Antibody Fv design against hydrogenase maturation factor HypA

The starting design was an antibody Fv modelled against a largely helical face of hydrogenase maturation factor HypA from Thermodesulfobacteriota, with both its heavy chain (HC) and its light chain (LC) in contact. All structures and outcomes here were computed, and no affinity was measured. Residues are numbered sequentially along each chain, not by an antibody convention.

Target sequence: MHELPVTEKILETALAHAEQHGLSRIHSITLKIGELTDLEDRWLNHYFDYLSKDTIAAGAHLVVIRVPIVLKCNVCQTRCETTKEKMADEKCPHCGAEQRFSILSGREYFIEEMAAK

Starting design: VH: EVQLQESGPSLVKPSQTLSLTCSVTGDTITSNSWSWIRKFPGNKLEYMGYILSRGRRYYHPSLKSRISITRDTSKNQHYLQLSSVTTEDTATYYCANFFLDYWGEGTLVTVSA VL: DIVLTQSPATLSVTPGDSVSLSCRASQSVEEFLHWYQQKSHESPRLLIKYATTRESGIPSRFSGSGSGTDFTLSINSVETEDFGMYFCQQDFDRPRTFGGGTKLEIK

Folding the sequences together gives this model.
Amino acid sequence: MHELPVTEKILETALAHAEQHGLSRIHSITLKIGELTDLEDRWLNHYFDYLSKDTIAAGAHLVVIRVPIVLKCNVCQTRCETTKEKMADEKCPHCGAEQRFSILSGREYFIEEMAAK
Amino acid sequence: EVQLQESGPSLVKPSQTLSLTCSVTGDTITSNSWSWIRKFPGNKLEYMGYILSRGRRYYHPSLKSRISITRDTSKNQHYLQLSSVTTEDTATYYCANFFLDYWGEGTLVTVSA
Amino acid sequence: DIVLTQSPATLSVTPGDSVSLSCRASQSVEEFLHWYQQKSHESPRLLIKYATTRESGIPSRFSGSGSGTDFTLSINSVETEDFGMYFCQQDFDRPRTFGGGTKLEIK
């Protein structure tokens, strides 16, 4: 299950940041999660709560914001938003090129903000 | 296919430190998390603790003063150390992945004078 | 710690019988309850994960049900290879805990 390594990275990043700034409690963490990551909120929430229990992040609320898949046509440079379901069959809305895309967003995940004291 | 194998002494004297090695073969383990479990005589299973892929450790509260789980990612090995053993630490020791969906063969360790 | 109580402690059956093994948690573990089989001289084998999901390669005669505090492992038409110990295990909260086991033995 690939949610575990992601959850571990999120927790360690948050704890390291809190230690650097002398923070004593993390209340919430806002995450940007790309739609290509195949990360499920239920598993992220469970393993975050499981791993964080004995830390200053115990009980912190995860706020998940989904990041849409954005493609760039390598022929005409037009950007288009797509879904996982449509991606394999996508063609450029401007020039009609197929399978000539770069992915601009949708693969990454990161902490956007934390509410901490 | 990932395979796990425990190794170490089968007999340890009371008050000594029990040291076990879990060797992982068949694939890379550099991004995995690992567990140690033991089964006492009478079929009682106890989860001892884990080490996560980024190095954070968790130990069962009853063992926390005596247990250490470490790893060497260049050797694909994880280690268990349990100090100050007594006859009550006699058990079969297993290593497994974090999710406990694959286990080593287990190694019987007897603590006896 | 979350205590898992398995019953019965021993279940004696004839091959072909259908059986149910019980696991009761001292507090809700939601669906975070897993079932293992351990035969003599073997390591535990995962049968059912997350209360109801059969692990790949496990025969369809094994099924799991329940949520919260009450869980059941069912074996339809026990085969001779099924005799051994069965354990439930929770990973809802730390520490992870196992039930005391049910021994499935030939009558």

CDR-H2 lay against target E8, K9, E12, Y50 and L51. In CDR-H3, HC F98 and F99 together covered target M1, L4, Y47 and Y50. LC F32 and LC Y50 met target W43, with LC Y50 also hydrogen bonding to target Y47, and LC E31 formed a salt bridge with target R42. CDR-L3 ran along target H46, Y50, K53 and D54. Each mutant was built on, and compared with, the best design up to that point, called the working design.

1. The first substitution was R to K at HC position 56, in CDR-H2, where the arginine formed a salt bridge with target E12. The mutant was a poorer predicted binder and was set aside. The lysine only grazed target E8, HC R54 took over the bridge to target E12, and HC Y50 lost contact with target L51. Keeping the charge was not enough, probably because lysine lacks the reach and the broad hydrogen-bonding group of arginine.

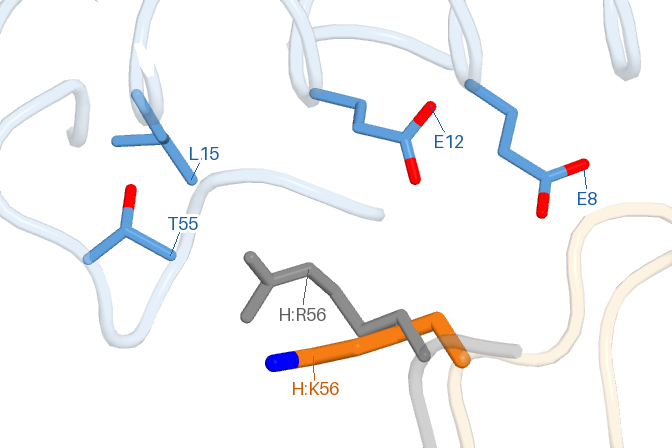
R to K at HC position 56 is shown with target E8, E12, L15 and T55, with the old side chain in gray, the new one in orange and target residues in blue. Only one of the repeated predictions is pictured each time, with dashes for its possible hydrogen bonds; the discussion ignores those that don't recur across predictions.

2. In CDR-L3, D to Y at LC position 93 replaced an aspartate that lay against target K53 and formed a salt bridge with it. This was predicted to be deleterious. The tyrosine made only glancing contact with target Y50 and K53, and the bridge to target E12 again passed from HC R56 to HC R54. A charge pair had apparently been traded for a ring with little to rest on.

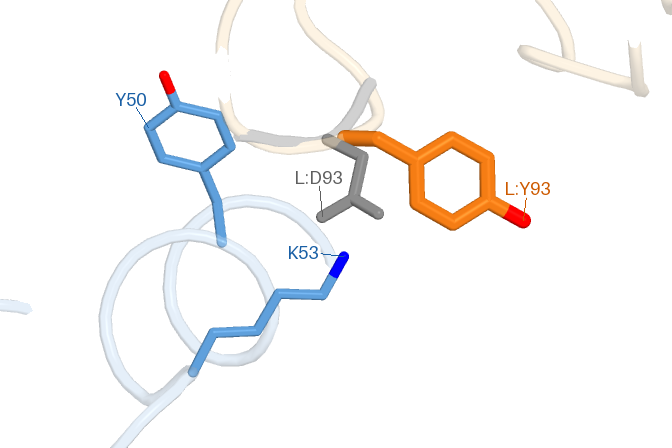
D to Y at LC position 93 is shown with target Y50 and K53.

3. R to W at LC position 96 changed a CDR-L3 residue that hydrogen bonded to target Y50. The mutant came out far behind in the prediction. The complex could not be modelled reliably, so no new contacts can be described. A rigid, bulky indole may not fit beside the target tyrosine.

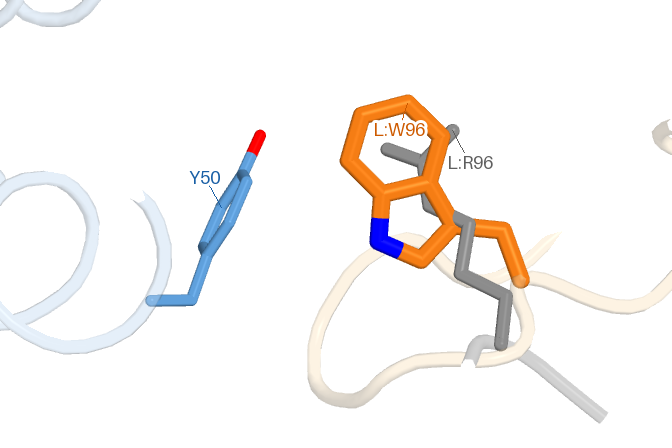
R to W at LC position 96 is shown with target Y50.

4. This mutant combined D to F at LC position 91 with R to I at LC position 96. The aspartate had made a backbone hydrogen bond to target H46, and the arginine a hydrogen bond to target Y50. Predicted binding was weaker. The phenylalanine kept the backbone bond and lay against target Y47 and Y50, while the isoleucine also met target Y50. HC S33 gained a hydrogen bond to target E8, but HC F98 lost target Y47 and HC R54 lost its packing against target E8 and K9. The new hydrophobic groups may have displaced existing contacts, though neither substitution can be blamed alone.

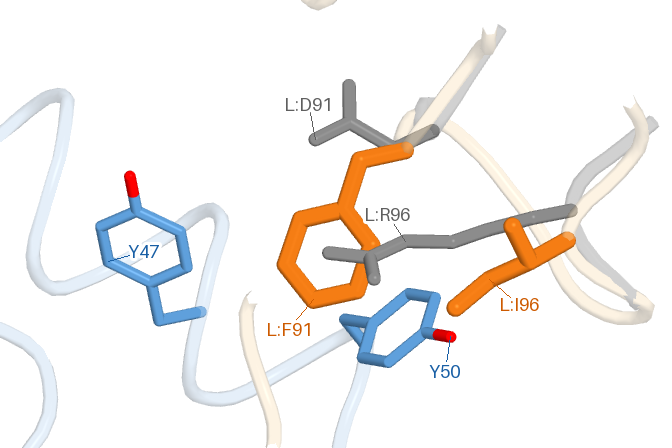
D to F at LC position 91 and R to I at LC position 96 are shown with target Y47 and Y50.

5. L to F at HC position 52 altered a CDR-H2 leucine nestled against target E8 and L51. It was computed to be strongly unfavorable, and no dependable binding arrangement emerged. The likely explanation is a snug site that accepts leucine but not a larger, flat ring.

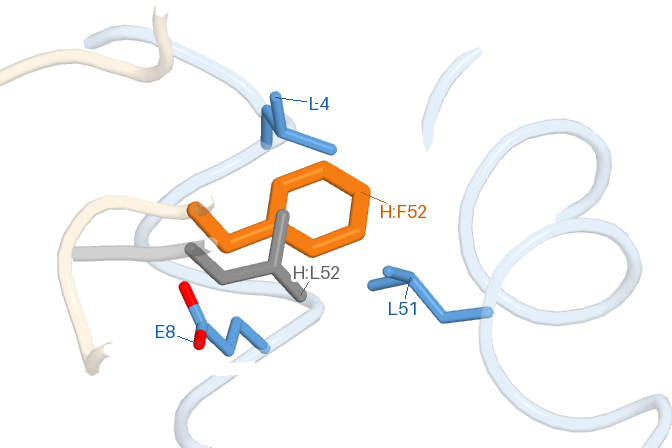
L to F at HC position 52 is shown with target L4, E8 and L51.

6. In CDR-L1, F to A at LC position 32 removed a ring that rested against target W43 and H46. The result was a much poorer predicted binder, whose placement on the target was uncertain. A methyl group cannot cover those aromatic side chains, which suggests that the phenylalanine was an anchor for the LC.

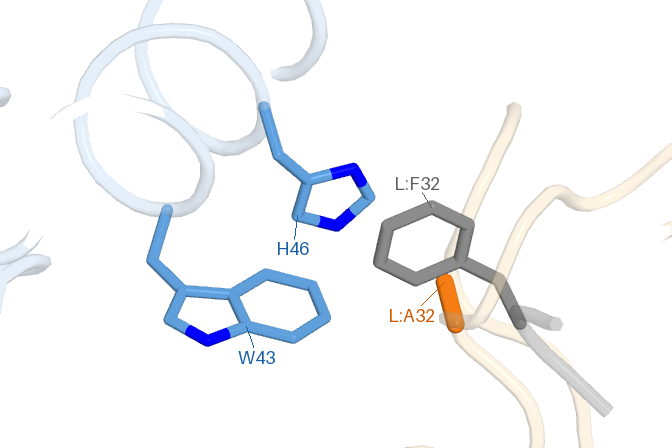
F to A at LC position 32 is shown with target W43 and H46.

7. Next came R to L at LC position 94, in CDR-L3. The arginine lay along target Y50, hydrogen bonded to its backbone and formed a salt bridge with target D54. The substitution was predicted to be neutral, and the arginine was retained. The leucine contacted target Y50 and K53 and made a backbone hydrogen bond to the latter. LC D91 and R96 settled against target Y50, while LC D93 lost its packing against target K53. The gains seem to have roughly offset the lost polar interactions.

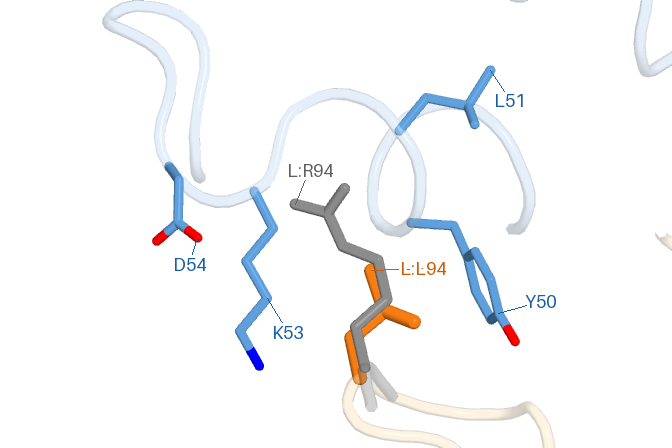
R to L at LC position 94 is shown with target Y50, L51, K53 and D54.

8. R to I at HC position 54 was paired with F to N at LC position 92. The arginine lay against target E8 and K9, with a backbone hydrogen bond to E8, and the phenylalanine just brushed target H46 and Y50. The pair came out behind in the prediction. The isoleucine met target E8 and E12 without the backbone bond, the asparagine only skimmed target H46, and HC S33 gained a hydrogen bond to target E8. The missing backbone bond may have mattered, but the two substitutions were not separated.

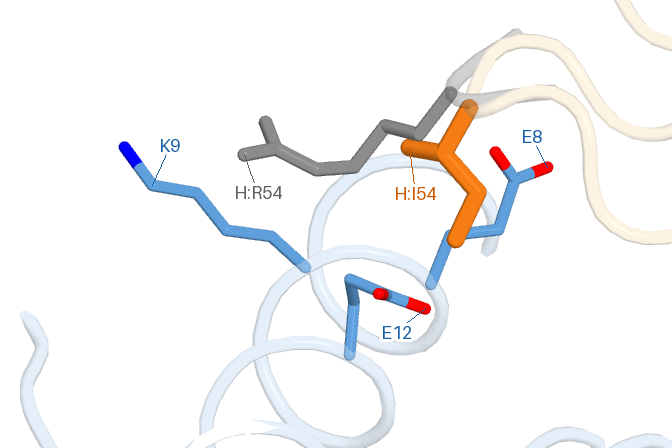
R to I at HC position 54 is shown with target E8, K9 and E12.

9. D to E at HC position 101 was made together with D to S at LC position 91. The CDR-H3 aspartate had no consistent target contact, and the LC aspartate made a backbone hydrogen bond to target H46. This mutant was a better predicted binder and became the working design. The glutamate likewise made no lasting contact, and the serine only lightly touched target H46 and Y50. HC Y50 lost its packing against target L51, as did LC D93 against target K53. These contacts do not explain the gain. Removing a carboxylate near the target's aromatic residues might have helped, but neither substitution was tested alone.

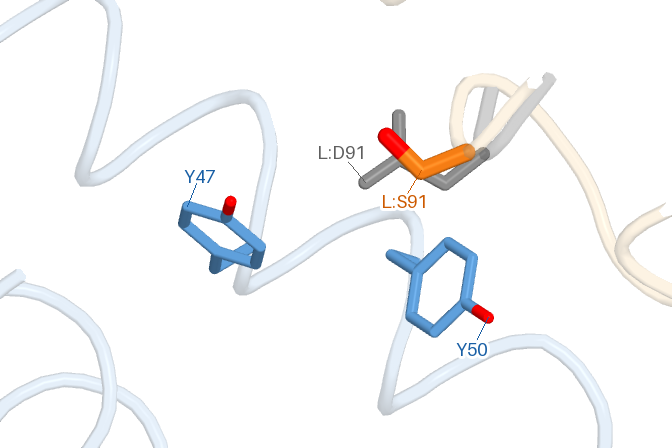
D to S at LC position 91 is shown with target Y47 and Y50.

10. The next substitution was R to L at HC position 54. In the working design, this arginine made a backbone hydrogen bond to target E8 and lay across target E8, K9 and E12, its positive charge close to that of K9. The change was computed to be favorable and was carried forward. The leucine kept the backbone bond and the packing against both glutamates, and probably relieved repulsion from target K9. The isoleucine of mutant 8 had also removed the charge, but it lost the backbone bond and came with a second substitution.

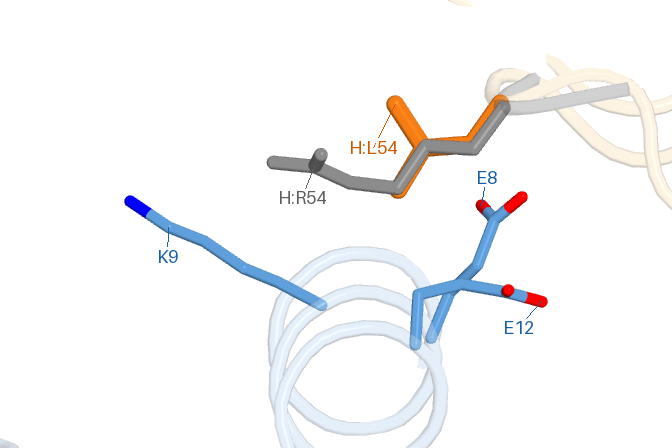
R to L at HC position 54 is shown with target E8, K9 and E12.

11. Two CDR-H2 substitutions were combined, Y to S at HC position 50 and R to T at HC position 56. The tyrosine had rested against target Y50, and the arginine had bridged to target E12. Predicted binding was weaker than for the working design. The serine made no consistent contact, while the threonine lay against target E8 and hydrogen bonded to it through both backbone and side chain. HC Y58 reached target L51 and HC L54 shifted from target E12 to K9. HC S53 lost its backbone bond to target E8, and LC Y50 lost target M1. The rearrangement apparently did not repay the loss of the ring and salt bridge, whose separate costs are unknown.

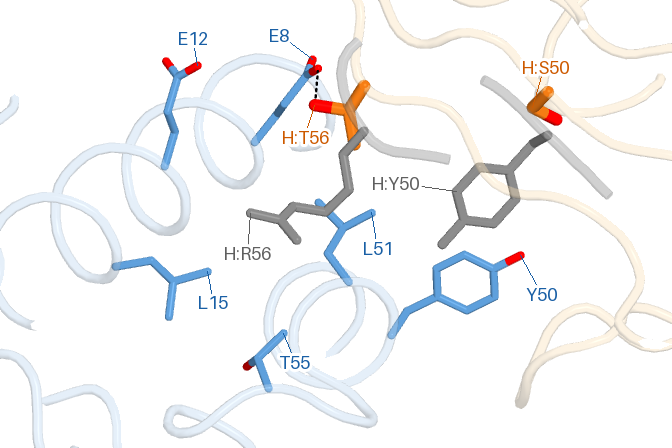
R to T at HC position 56 and Y to S at HC position 50 are shown with target E8, E12, L15, Y50, L51 and T55.

12. F to Y at LC position 92 added a hydroxyl to a ring that only brushed target H46 and Y50. Predicted binding was essentially unchanged, and the phenylalanine stayed. The tyrosine made the same marginal contacts, while HC L54 gained contact with target K9. The hydroxyl seems to have found no partner on the target.

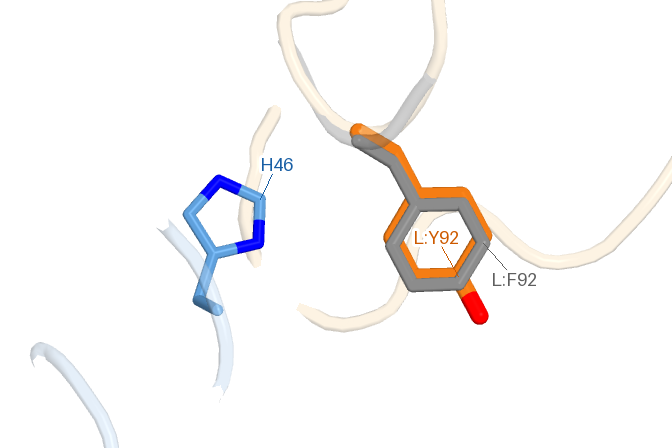
F to Y at LC position 92 is shown with target H46.

13. R to I at LC position 94 replaced the arginine that engaged the ring and backbone of target Y50 and bridged to target D54. This was predicted to be deleterious. The isoleucine contacted target Y50 and K53, as leucine had in mutant 7, but made no backbone hydrogen bond to K53. Its branching near the backbone may have prevented that compensation, although the two were tested in different working designs.

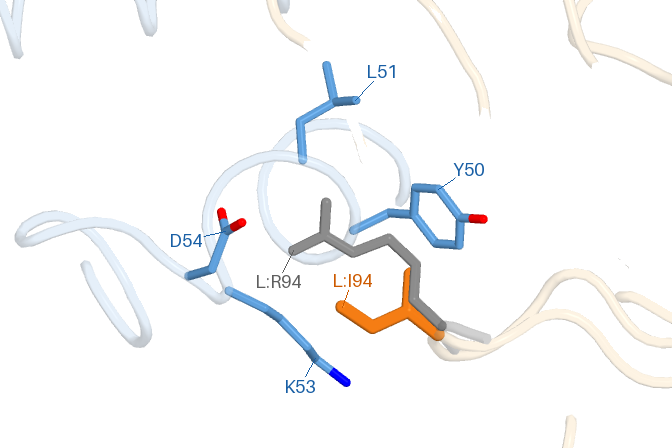
R to I at LC position 94 is shown with target Y50, L51, K53 and D54.

14. R to A at LC position 96 shortened a side chain that now both hydrogen bonded to target Y50 and pressed against it. The mutant came out ahead in the prediction and became the working design. The alanine scarcely reached target Y50, and HC Y50 also lost contact with that residue, but HC F98 gained target L51. Removing a large charged group may have let the target helix settle against CDR-H3, consistent with the poor predictions for bulky replacements in mutants 3 and 4.

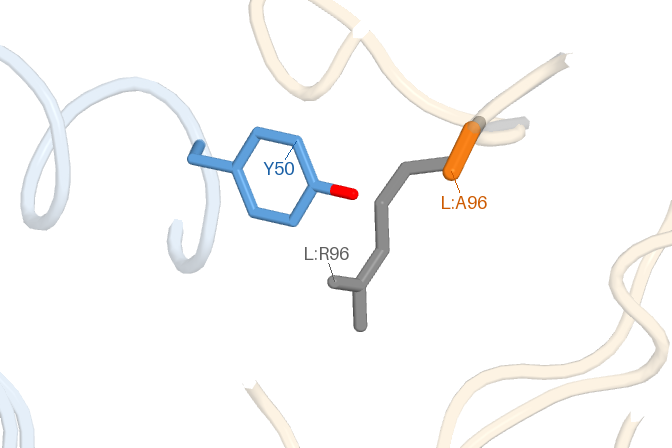
R to A at LC position 96 is shown with target Y50.

15. A to L at LC position 96 enlarged the alanine at the fringe of target Y50. It was computed to be unfavorable, so the alanine was kept. The leucine lay against target Y50, and HC Y50 regained its contact there. More contact thus did not mean stronger predicted binding, which again suggests that this position is best left small.

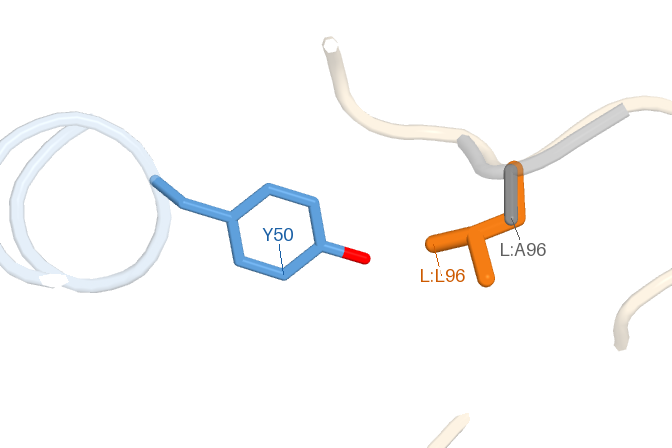
A to L at LC position 96 is shown with target Y50.

The best design overall was mutant 14, a far better predicted binder than the start, with a confidently modelled interface. It carried R to L at HC position 54, D to E at HC position 101, D to S at LC position 91 and R to A at LC position 96. In its final model, LC S91 made the backbone hydrogen bond to target H46, and HC L54 lay across target E8, K9 and E12.

Final design: VH: EVQLQESGPSLVKPSQTLSLTCSVTGDTITSNSWSWIRKFPGNKLEYMGYILSLGRRYYHPSLKSRISITRDTSKNQHYLQLSSVTTEDTATYYCANFFLEYWGEGTLVTVSA VL: DIVLTQSPATLSVTPGDSVSLSCRASQSVEEFLHWYQQKSHESPRLLIKYATTRESGIPSRFSGSGSGTDFTLSINSVETEDFGMYFCQQSFDRPATFGGGTKLEIK

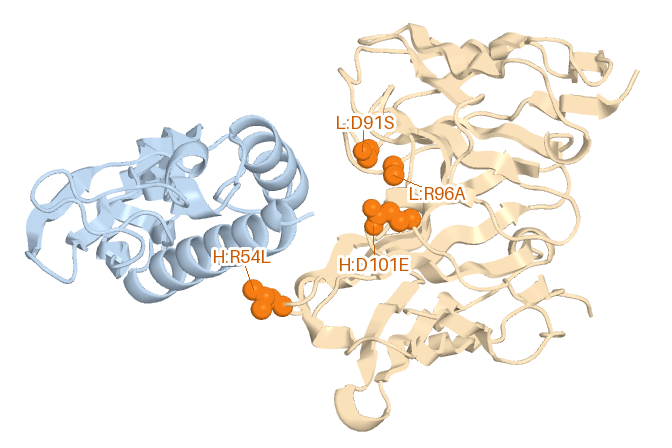
The whole final complex is shown with the target in pale blue, the binder in pale orange and the side chains that differ from the start as orange spheres.

The predictions favored a binder that covers the target's hydrophobic and aromatic face with closely fitted side chains. They called for phenylalanine at LC 32 against target W43 and H46, and leucine at HC 52 against target E8 and L51. HC F98, HC F99 and LC Y50 covered much of the rest of that face, but were never varied. Beside target K9, leucine at HC 54 was preferred to arginine, with the backbone bond to target E8 intact. Near target Y50, the predictions favored alanine at LC 96, and serine at LC 91 when paired with glutamate at HC 101.

At the rim, they favored arginine at HC 56 for target E12 and aspartate at LC 93 for target K53. LC 94 accepted either arginine, which reached target D54, or leucine, and LC 92 accepted phenylalanine or tyrosine. The changes they disfavored were a ring at HC 52, loss of the ring at LC 32, bulk at LC 96, isoleucine at LC 94, and replacement of the charged partners of target E12 and K53, even by lysine in place of arginine.